Substitutions in a minibinder against a phage gp6-like head-tail connector protein

The target was a phage gp6-like head-tail connector protein from Alphaproteobacteria: MIVTVAQIKEQLNIVAEDGSDDAFLGRKLAAAQDHIERGLGFKIEAAYGGEGQDPIPPSLIEAVCQLAAHWYENREASVVGMGVNTMPFSVQDIIREYRNWSF

The starting design was a 75-residue minibinder: MSLKEFLRVFKNIYEQRKSGEITKSEYLIALVMLMNRYEEGLPPDSNKPFTGPAITLEDKEEIEREALEELEKEQ

Computed backbone of the complex, before any changes:
Amino acid sequence: MIVTVAQIKEQLNIVAEDGSDDAFLGRKLAAAQDHIERGLGFKIEAAYGGEGQDPIPPSLIEAVCQLAAHWYENREASVVGMGVNTMPFSVQDIIREYRNWSF
Amino acid sequence: MSLKEFLRVFKNIYEQRKSGEITKSEYLIALVMLMNRYEEGLPPDSNKPFTGPAITLEDKEEIEREALEELEKEQ
Repeated sequence: MIVTVAQIKEQLNIVAEDGSDDAFLGRKLAAAQDHIERGLGFKIEAAYGGEGQDPIPPSLIEAVCQLAAHWYENREASVVGMGVNTMPFSVQDIIREYRNWSF
Repeated sequence: MSLKEFLRVFKNIYEQRKSGEITKSEYLIALVMLMNRYEEGLPPDSNKPFTGPAITLEDKEEIEREALEELEKEQ
């Protein structure tokens, strides 16, 4: 995963000592990364961060964090399984930019 | 695009990676886009959004191997 639970807790203003949602946040981060990767067409860590590869782009880190935070904040509002309705437009714009390759 | 056109474009991005004109990350993304356009019957310069499955590290190696094998058959 490209975003840690500690990183998303900072965005959500959750103190490090409050571990009550850590497992839930971990699952949301994994789901958010998987969802974004479906839109990209590649696994982020297959293209970035490995030997001889470019570092993981901060824009993709932000996209994963934003989507997981969005789902965390909306977990009680019966936001049911609607991938399109649960993806902020800024996240969609980031995905679109990575798909625009010209040969 | 045709298989011949696909292989021409693939060879070009492969050589660009080897020469350092593009990074390994850029090469993978180009390969994904090329494969998707080939599978969709689209030209290399298509603006159509990507619709293929997410590629793993293992998928990258398989795609590369198959394309290189096809280049040898087309030679």

The site combined two parts of the target, Leu40 to Asp54 and a C-terminal stretch containing Arg99, Trp101 and Phe103. The binder's second helix lay across both, and the long loop after it paired with the target backbone at Gly41 and Lys43. Every structure and binding outcome here was computed, with nothing measured experimentally. Each candidate was built on the best design so far, called the template, and compared with it.

The first candidate carried Pro44→Leu and Lys48→Glu in the binder's long loop, and came out ahead in the prediction. Leu44 rested against target Phe103, which the proline had only grazed, and Glu48 made a backbone hydrogen bond to target Arg99, where the lysine had lacked a steady partner. Binder Ile29 also reached target Tyr98, although binder Ile13 left target Phe103 and binder Arg37 lost its bond to the backbone of target Trp101. A better-seated loop may explain the gain, but neither substitution could be credited alone. Both entered the template.

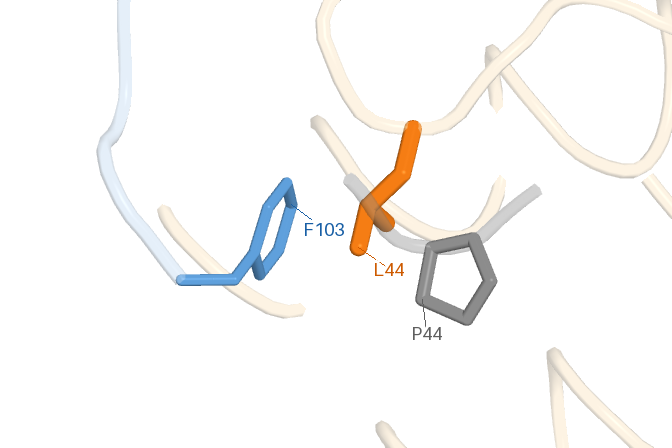
Pro44→Leu beside target Phe103, with the old side chain in gray, the new one in orange and the target in blue. The close-ups each come from a single predicted structure, whose polar contacts are dashed; the text goes by what most predictions agree on, which may be fewer bonds.

Val32→Ala, in the second helix, was computed to be favorable. The valine had sat against target Gly41, whereas alanine only brushed Gly41 and Phe42. Meanwhile, binder Leu28 gained contact with target Ala46, and binder Thr56 with target Lys43. Less bulk facing the target backbone probably let neighboring residues settle closer. Ala32 was carried forward.

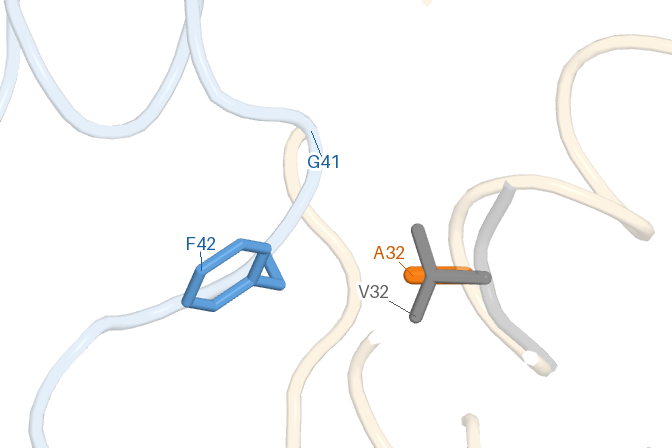
Val32→Ala opposite target Gly41 and Phe42.

Combining Ile29→Val in the second helix with Ile55→Tyr in the long loop gave a much poorer predicted binder. Valine, a carbon shorter, still met target Phe42, Tyr48 and Trp101 but no longer reached Tyr98. Tyr55 kept the backbone hydrogen bond with target Gly41 and lost the one with Lys43. Either looser filling of the aromatic cluster or weaker backbone pairing could have been responsible, and the template stood.

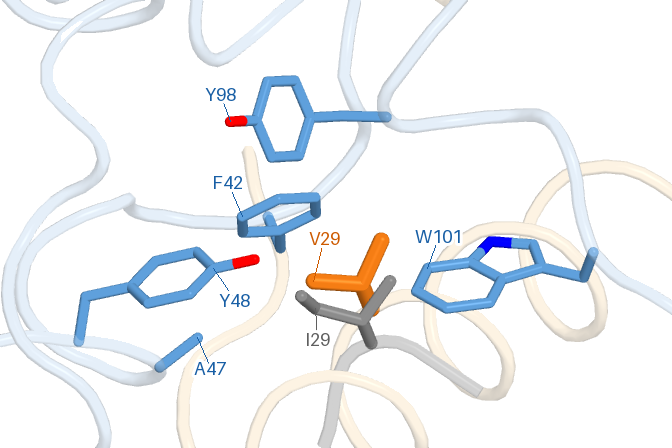
Ile29→Val among target Phe42, Ala47, Tyr48, Tyr98 and Trp101.

With Met33→Ile alone, in the second helix, the design came out far behind in the prediction. The flexible methionine had touched target Phe42, Arg99, Trp101 and Phe103, while the shorter, branched isoleucine retained only Trp101 and Phe103. The binder shifted on the target, and its Thr23 and Lys24 lost hydrogen bonds to target Asp54 and Glu51, respectively. In this template, methionine's reach apparently helped hold the helix in position.

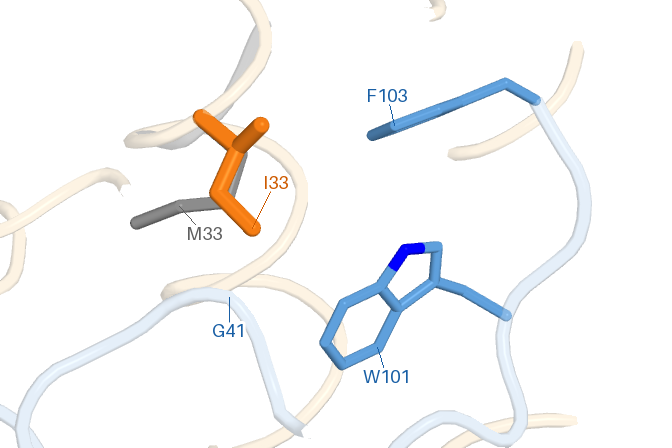
Met33→Ile near target Gly41, Trp101 and Phe103, with the old binder superimposed on the new pose.

A candidate joining Glu26→Lys, Ile29→Val and Leu34→Ala in the second helix with Ile55→Tyr in the loop was expected to be a weaker binder. Lys26 still lay against target Trp101 and Ala34 against target Phe103, and Tyr55 preserved the backbone pairing. Val29 again fell short of target Tyr98, and binder Leu28 parted from target Phe42 and Ala46. Thinner hydrophobic packing was a plausible cause, though the individual effects could not be separated. None of these substitutions was kept.

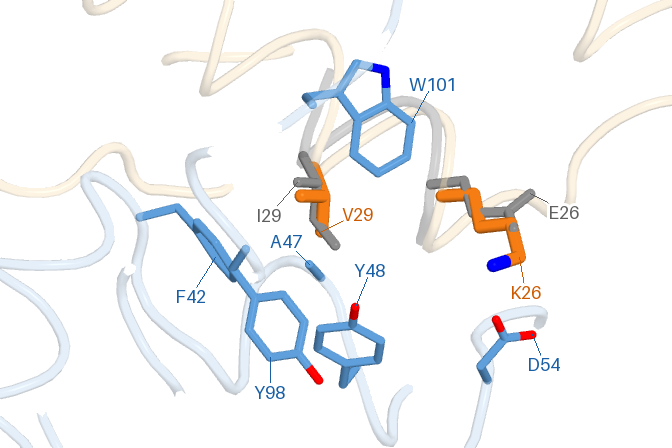
Ile29→Val and Glu26→Lys with target Phe42, Ala47, Tyr48, Asp54, Tyr98 and Trp101.

Ser25→Glu, near the start of the second helix, was computed to be strongly unfavorable. The serine had nestled against target Tyr48 and Asp54, hydrogen bonding to the backbone of Ala47 and Asp54. With glutamate, the binder could not be placed reliably. A longer, negative side chain probably could neither fit that space nor replace the hydroxyl as a donor, and target Asp54 may have repelled it.

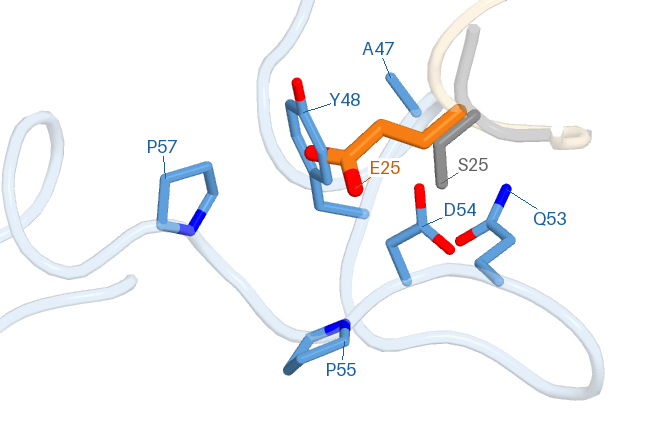
Ser25→Glu near target Ala47, Tyr48, Gln53 and Asp54, with the candidate overlaid on the template's pose.

Tested by itself, Leu34→Ala in the second helix produced a far poorer predicted binder. Alanine still touched target Phe103, as leucine had, but binder Lys24 lost its bond to the backbone of target Glu51, and binder Ile29 lost target Tyr98. A methyl group presumably buried much less of the Phe103 ring. The earlier combination containing Ala34 had suffered less, suggesting that these effects did not simply add.

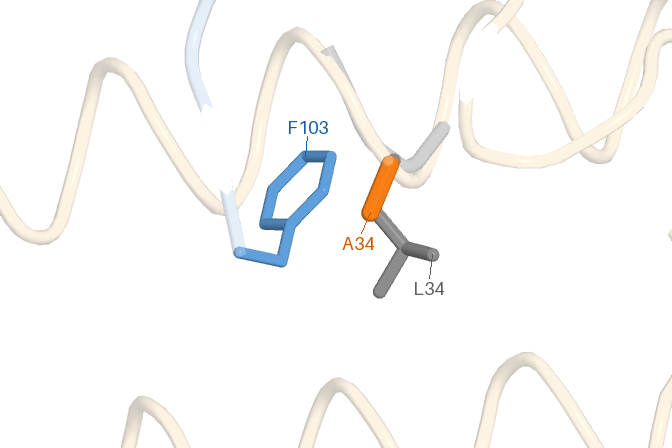
Leu34→Ala next to target Phe103.

The loop substitution Ala54→Gly also fell far behind in the prediction. Alanine had fitted against target Glu37, Phe42 and Lys43, whereas glycine only skimmed Gly41, Phe42 and Lys43. A new bond from binder Asn36 to the backbone of target Gly41 did not compensate. Removing the methyl group likely cost packing and loosened the loop just beside its backbone pairing.

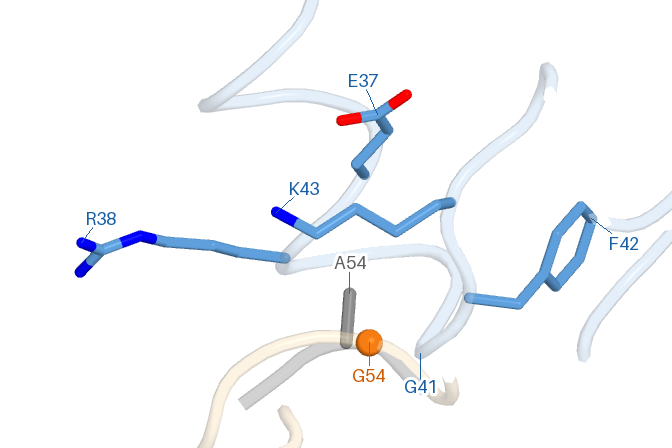
Ala54→Gly with target Glu37, Arg38, Gly41, Phe42 and Lys43.

Ile29→Leu in the second helix and Phe50→Tyr in the loop were together expected to make a much weaker binder. In the template, Ile29 sat among target Phe42, Tyr48, Tyr98 and Trp101, and Phe50 lay against target Leu40, Gly41 and Arg99. The candidate yielded no trustworthy arrangement of the complex. Altered branching or an added hydroxyl can disturb a close fit, but which mattered here was unresolved.

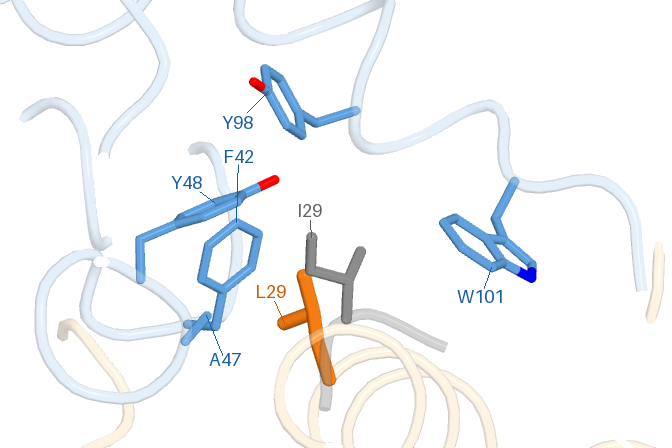
Ile29→Leu among target Phe42, Tyr48, Tyr98 and Trp101, with the candidate overlaid on the template's pose.

The pairing of Lys24→Leu, at the start of the second helix, with Ile55→Leu in the loop was computed to be highly unfavorable. Lys24 had contacted target Gly52 and bonded to the backbone of Glu51, while Ile55 had paired with target Gly41 and Lys43. The new binding geometry was too uncertain to interpret. Leucine lacks lysine's hydrogen-bonding amine, although a change in loop shape at position 55 could also have contributed.

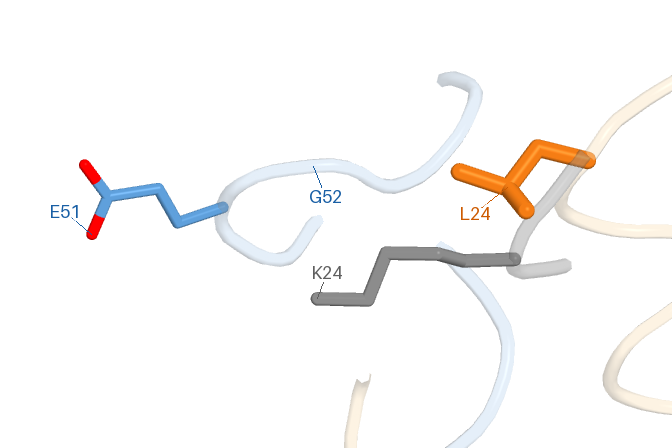
Lys24→Leu beside target Glu51 and Gly52.

Ala32→Ser, in the second helix, came out behind in the prediction. Serine made fuller contact with target Phe42 than alanine had, yet binder Leu28 lost target Phe42 and Ala46, and binder Lys24 lost its bond to target Glu51. A hydroxyl may have been costly to bury against an aromatic ring, and the template kept alanine.

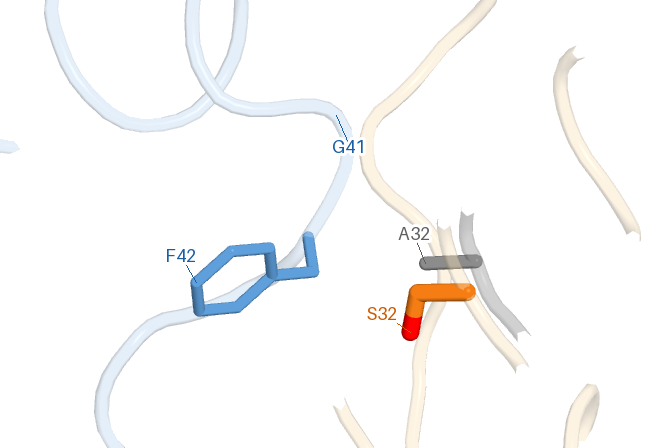
Ala32→Ser facing target Gly41 and Phe42.

The candidate with Glu26→Val in the second helix was a much poorer predicted binder. Glutamate had lain against target Trp101, and with valine the binder found no well-defined position. Lysine had preserved that contact earlier despite its opposite charge, so the tryptophan may be served by a long, flexible side chain. Valine is short and also less suited to a helix.

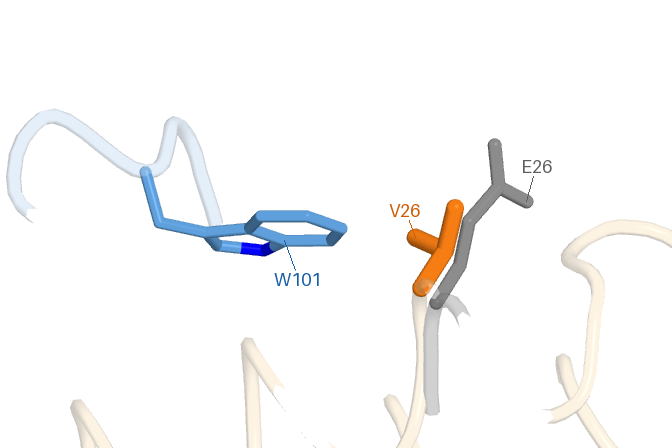
Glu26→Val beside target Trp101, with the candidate overlaid on the template's pose.

Another candidate combined Met33→Ile in the second helix, Leu44→Pro and Ile55→Tyr in the loop, and Lys60→Leu in the third helix, and was expected to be a stronger binder. Ile33 lacked methionine's contact with target Phe42 but this time held Arg99 as well as Trp101 and Phe103. The restored Pro44 stayed against target Phe103, and Tyr55 maintained the backbone pairing. Neither lysine nor leucine at position 60 steadily touched the target.

Elsewhere, binder Ile13 and Ala30 closed on target Phe103 and binder Asn36 bonded to target Arg99, while binder Leu28 lost target Phe42 and Ala46, and binder Ile29 lost target Tyr98. Fuller enclosure of Phe103 may have outweighed those losses. Since Ile33 alone had been strongly unfavorable in the prediction, its effect seemed to depend on the accompanying changes, and no single substitution could take the credit. All four passed into the template.

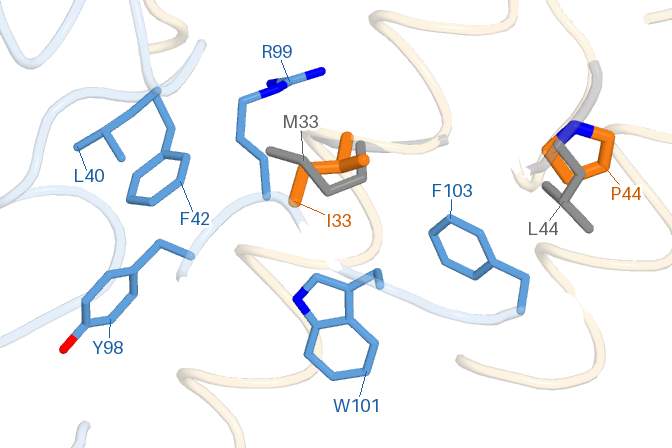
Met33→Ile and Leu44→Pro with target Leu40, Phe42, Tyr98, Arg99, Trp101 and Phe103.

On this template, Glu26→Trp, Leu28→Asn and Ala32→Tyr in the second helix, with Thr56→Met in the loop, were computed to be very unfavorable. The original helix residues had met target Trp101, Ala47 and Phe42, respectively, and Thr56 had lightly brushed target Lys43 and Ala46. No dependable model of the complex emerged. Crowding by Tyr32 would fit the earlier preference for alanine over valine, but the other changes could not be excluded.

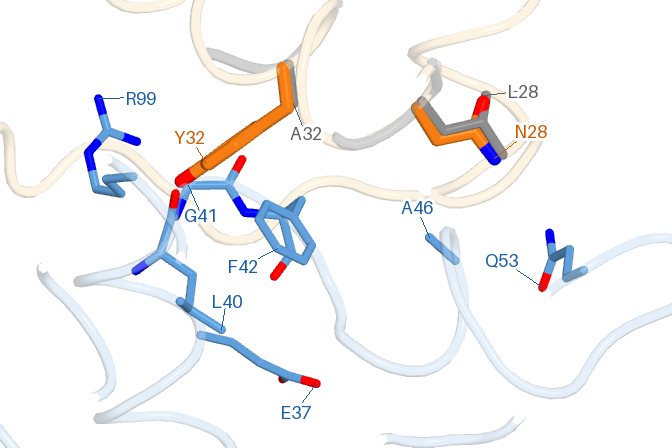
Ala32→Tyr and Leu28→Asn near target Gly41, Phe42, Ala46 and Gln53, with the candidate overlaid on the template's pose.

Leu28→Phe and Ile33→Trp in the second helix, Tyr55→Arg in the loop and Leu57→Met in the third helix left the design far behind in the prediction. Phe28 and Met57 kept the contacts with target Ala47 and Ala46, and Arg55 kept the backbone pairing while also touching target Phe42. Trp33, however, lost its hold on target Arg99, Trp101 and Phe103, and binder Leu34 and Asn36 let go of target Phe103 and Arg99. The indole was perhaps too large, though it was not tested alone.

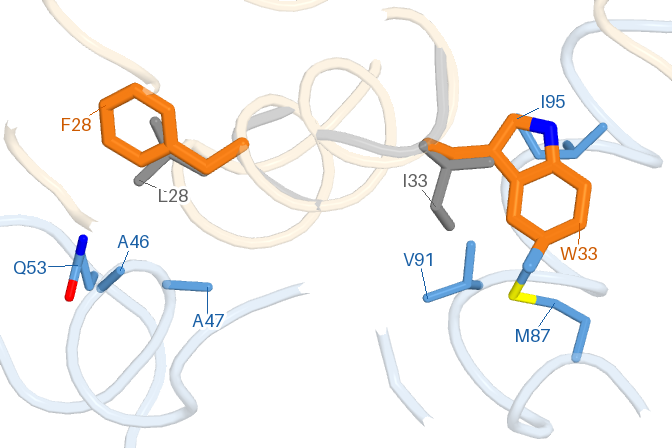
Ile33→Trp and Leu28→Phe with target Ala46, Ala47, Gln53, Met87, Val91 and Ile95, with the old binder superimposed on the new pose.

Ala32→Asp in the second helix, together with Asn47→Asp in the loop, was expected to give a much weaker binder. Asp32 remained against target Phe42, and Asp47 lost the asparagine's faint contact with target Asn100. Binder Ile33 lost its packing with target Arg99, and binder Asn36 and Arg37 lost their hydrogen bonds to it. Burying a charge beside Phe42 was a likely penalty, consistent with the serine result, although Asp47 may have contributed. The template was retained.

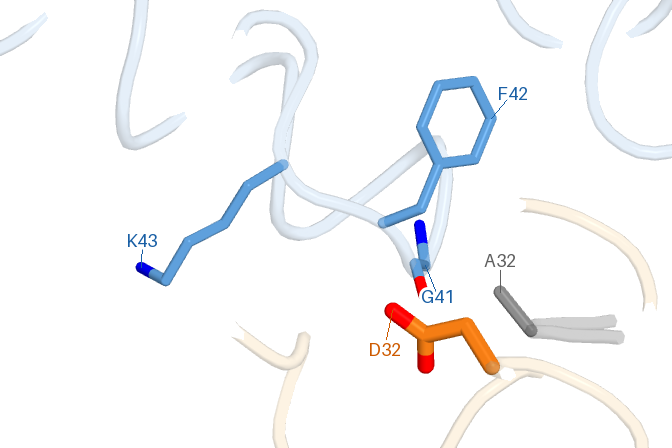
Ala32→Asp next to target Gly41, Phe42 and Lys43.

The best design overall, a far better predicted binder than the start, differed from it by Val32→Ala, Met33→Ile, Lys48→Glu, Ile55→Tyr and Lys60→Leu. Its interface was modelled with confidence, and its sequence was: MSLKEFLRVFKNIYEQRKSGEITKSEYLIALAILMNRYEEGLPPDSNEPFTGPAYTLEDLEEIEREALEELEKEQ

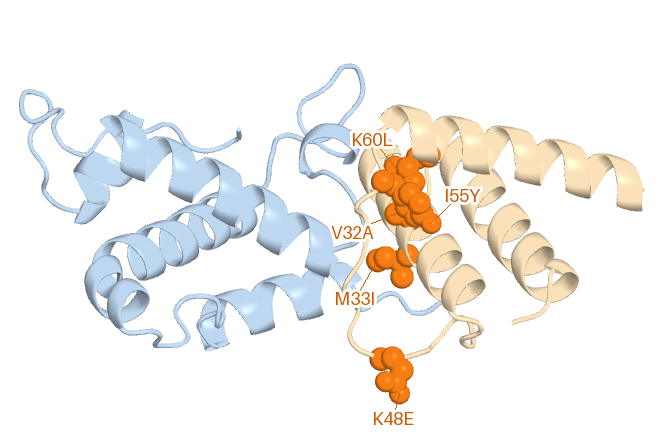
The whole final complex, with the target in pale blue, the binder in pale orange and side chains that differ from the start as orange spheres.

Taken together, the predictions favored a binder that covered the target's aromatic residues with closely fitted side chains. Binder Ile29 served target Phe42, Tyr48 and Trp101, with a long side chain at binder position 26 also meeting Trp101. Binder Val9, Ile13, Ala30, Ile33, Leu34 and Pro44 surrounded target Phe103. Position 33 suited methionine, or isoleucine when other substitutions accompanied it. Polar anchoring came from binder Thr23 and a small hydrogen-bond donor, Ser25, near target Asp54, and from binder Asn36 and Arg37 at target Arg99.

In the binder's loop, the predictions favored keeping Phe50 and the methyl group of Ala54, while position 55 paired with target Gly41 and Lys43 through its backbone and could do so with several side chains. Binder position 32 did best small and nonpolar. The clearest changes to avoid were a polar group at 32, glutamate at 25, valine at 26, and trimming Leu34 or Ala54. Replacing Ile29 or placing large aromatic rings at 32 or 33 also appeared unfavorable in the predictions, though only in candidates that carried other substitutions.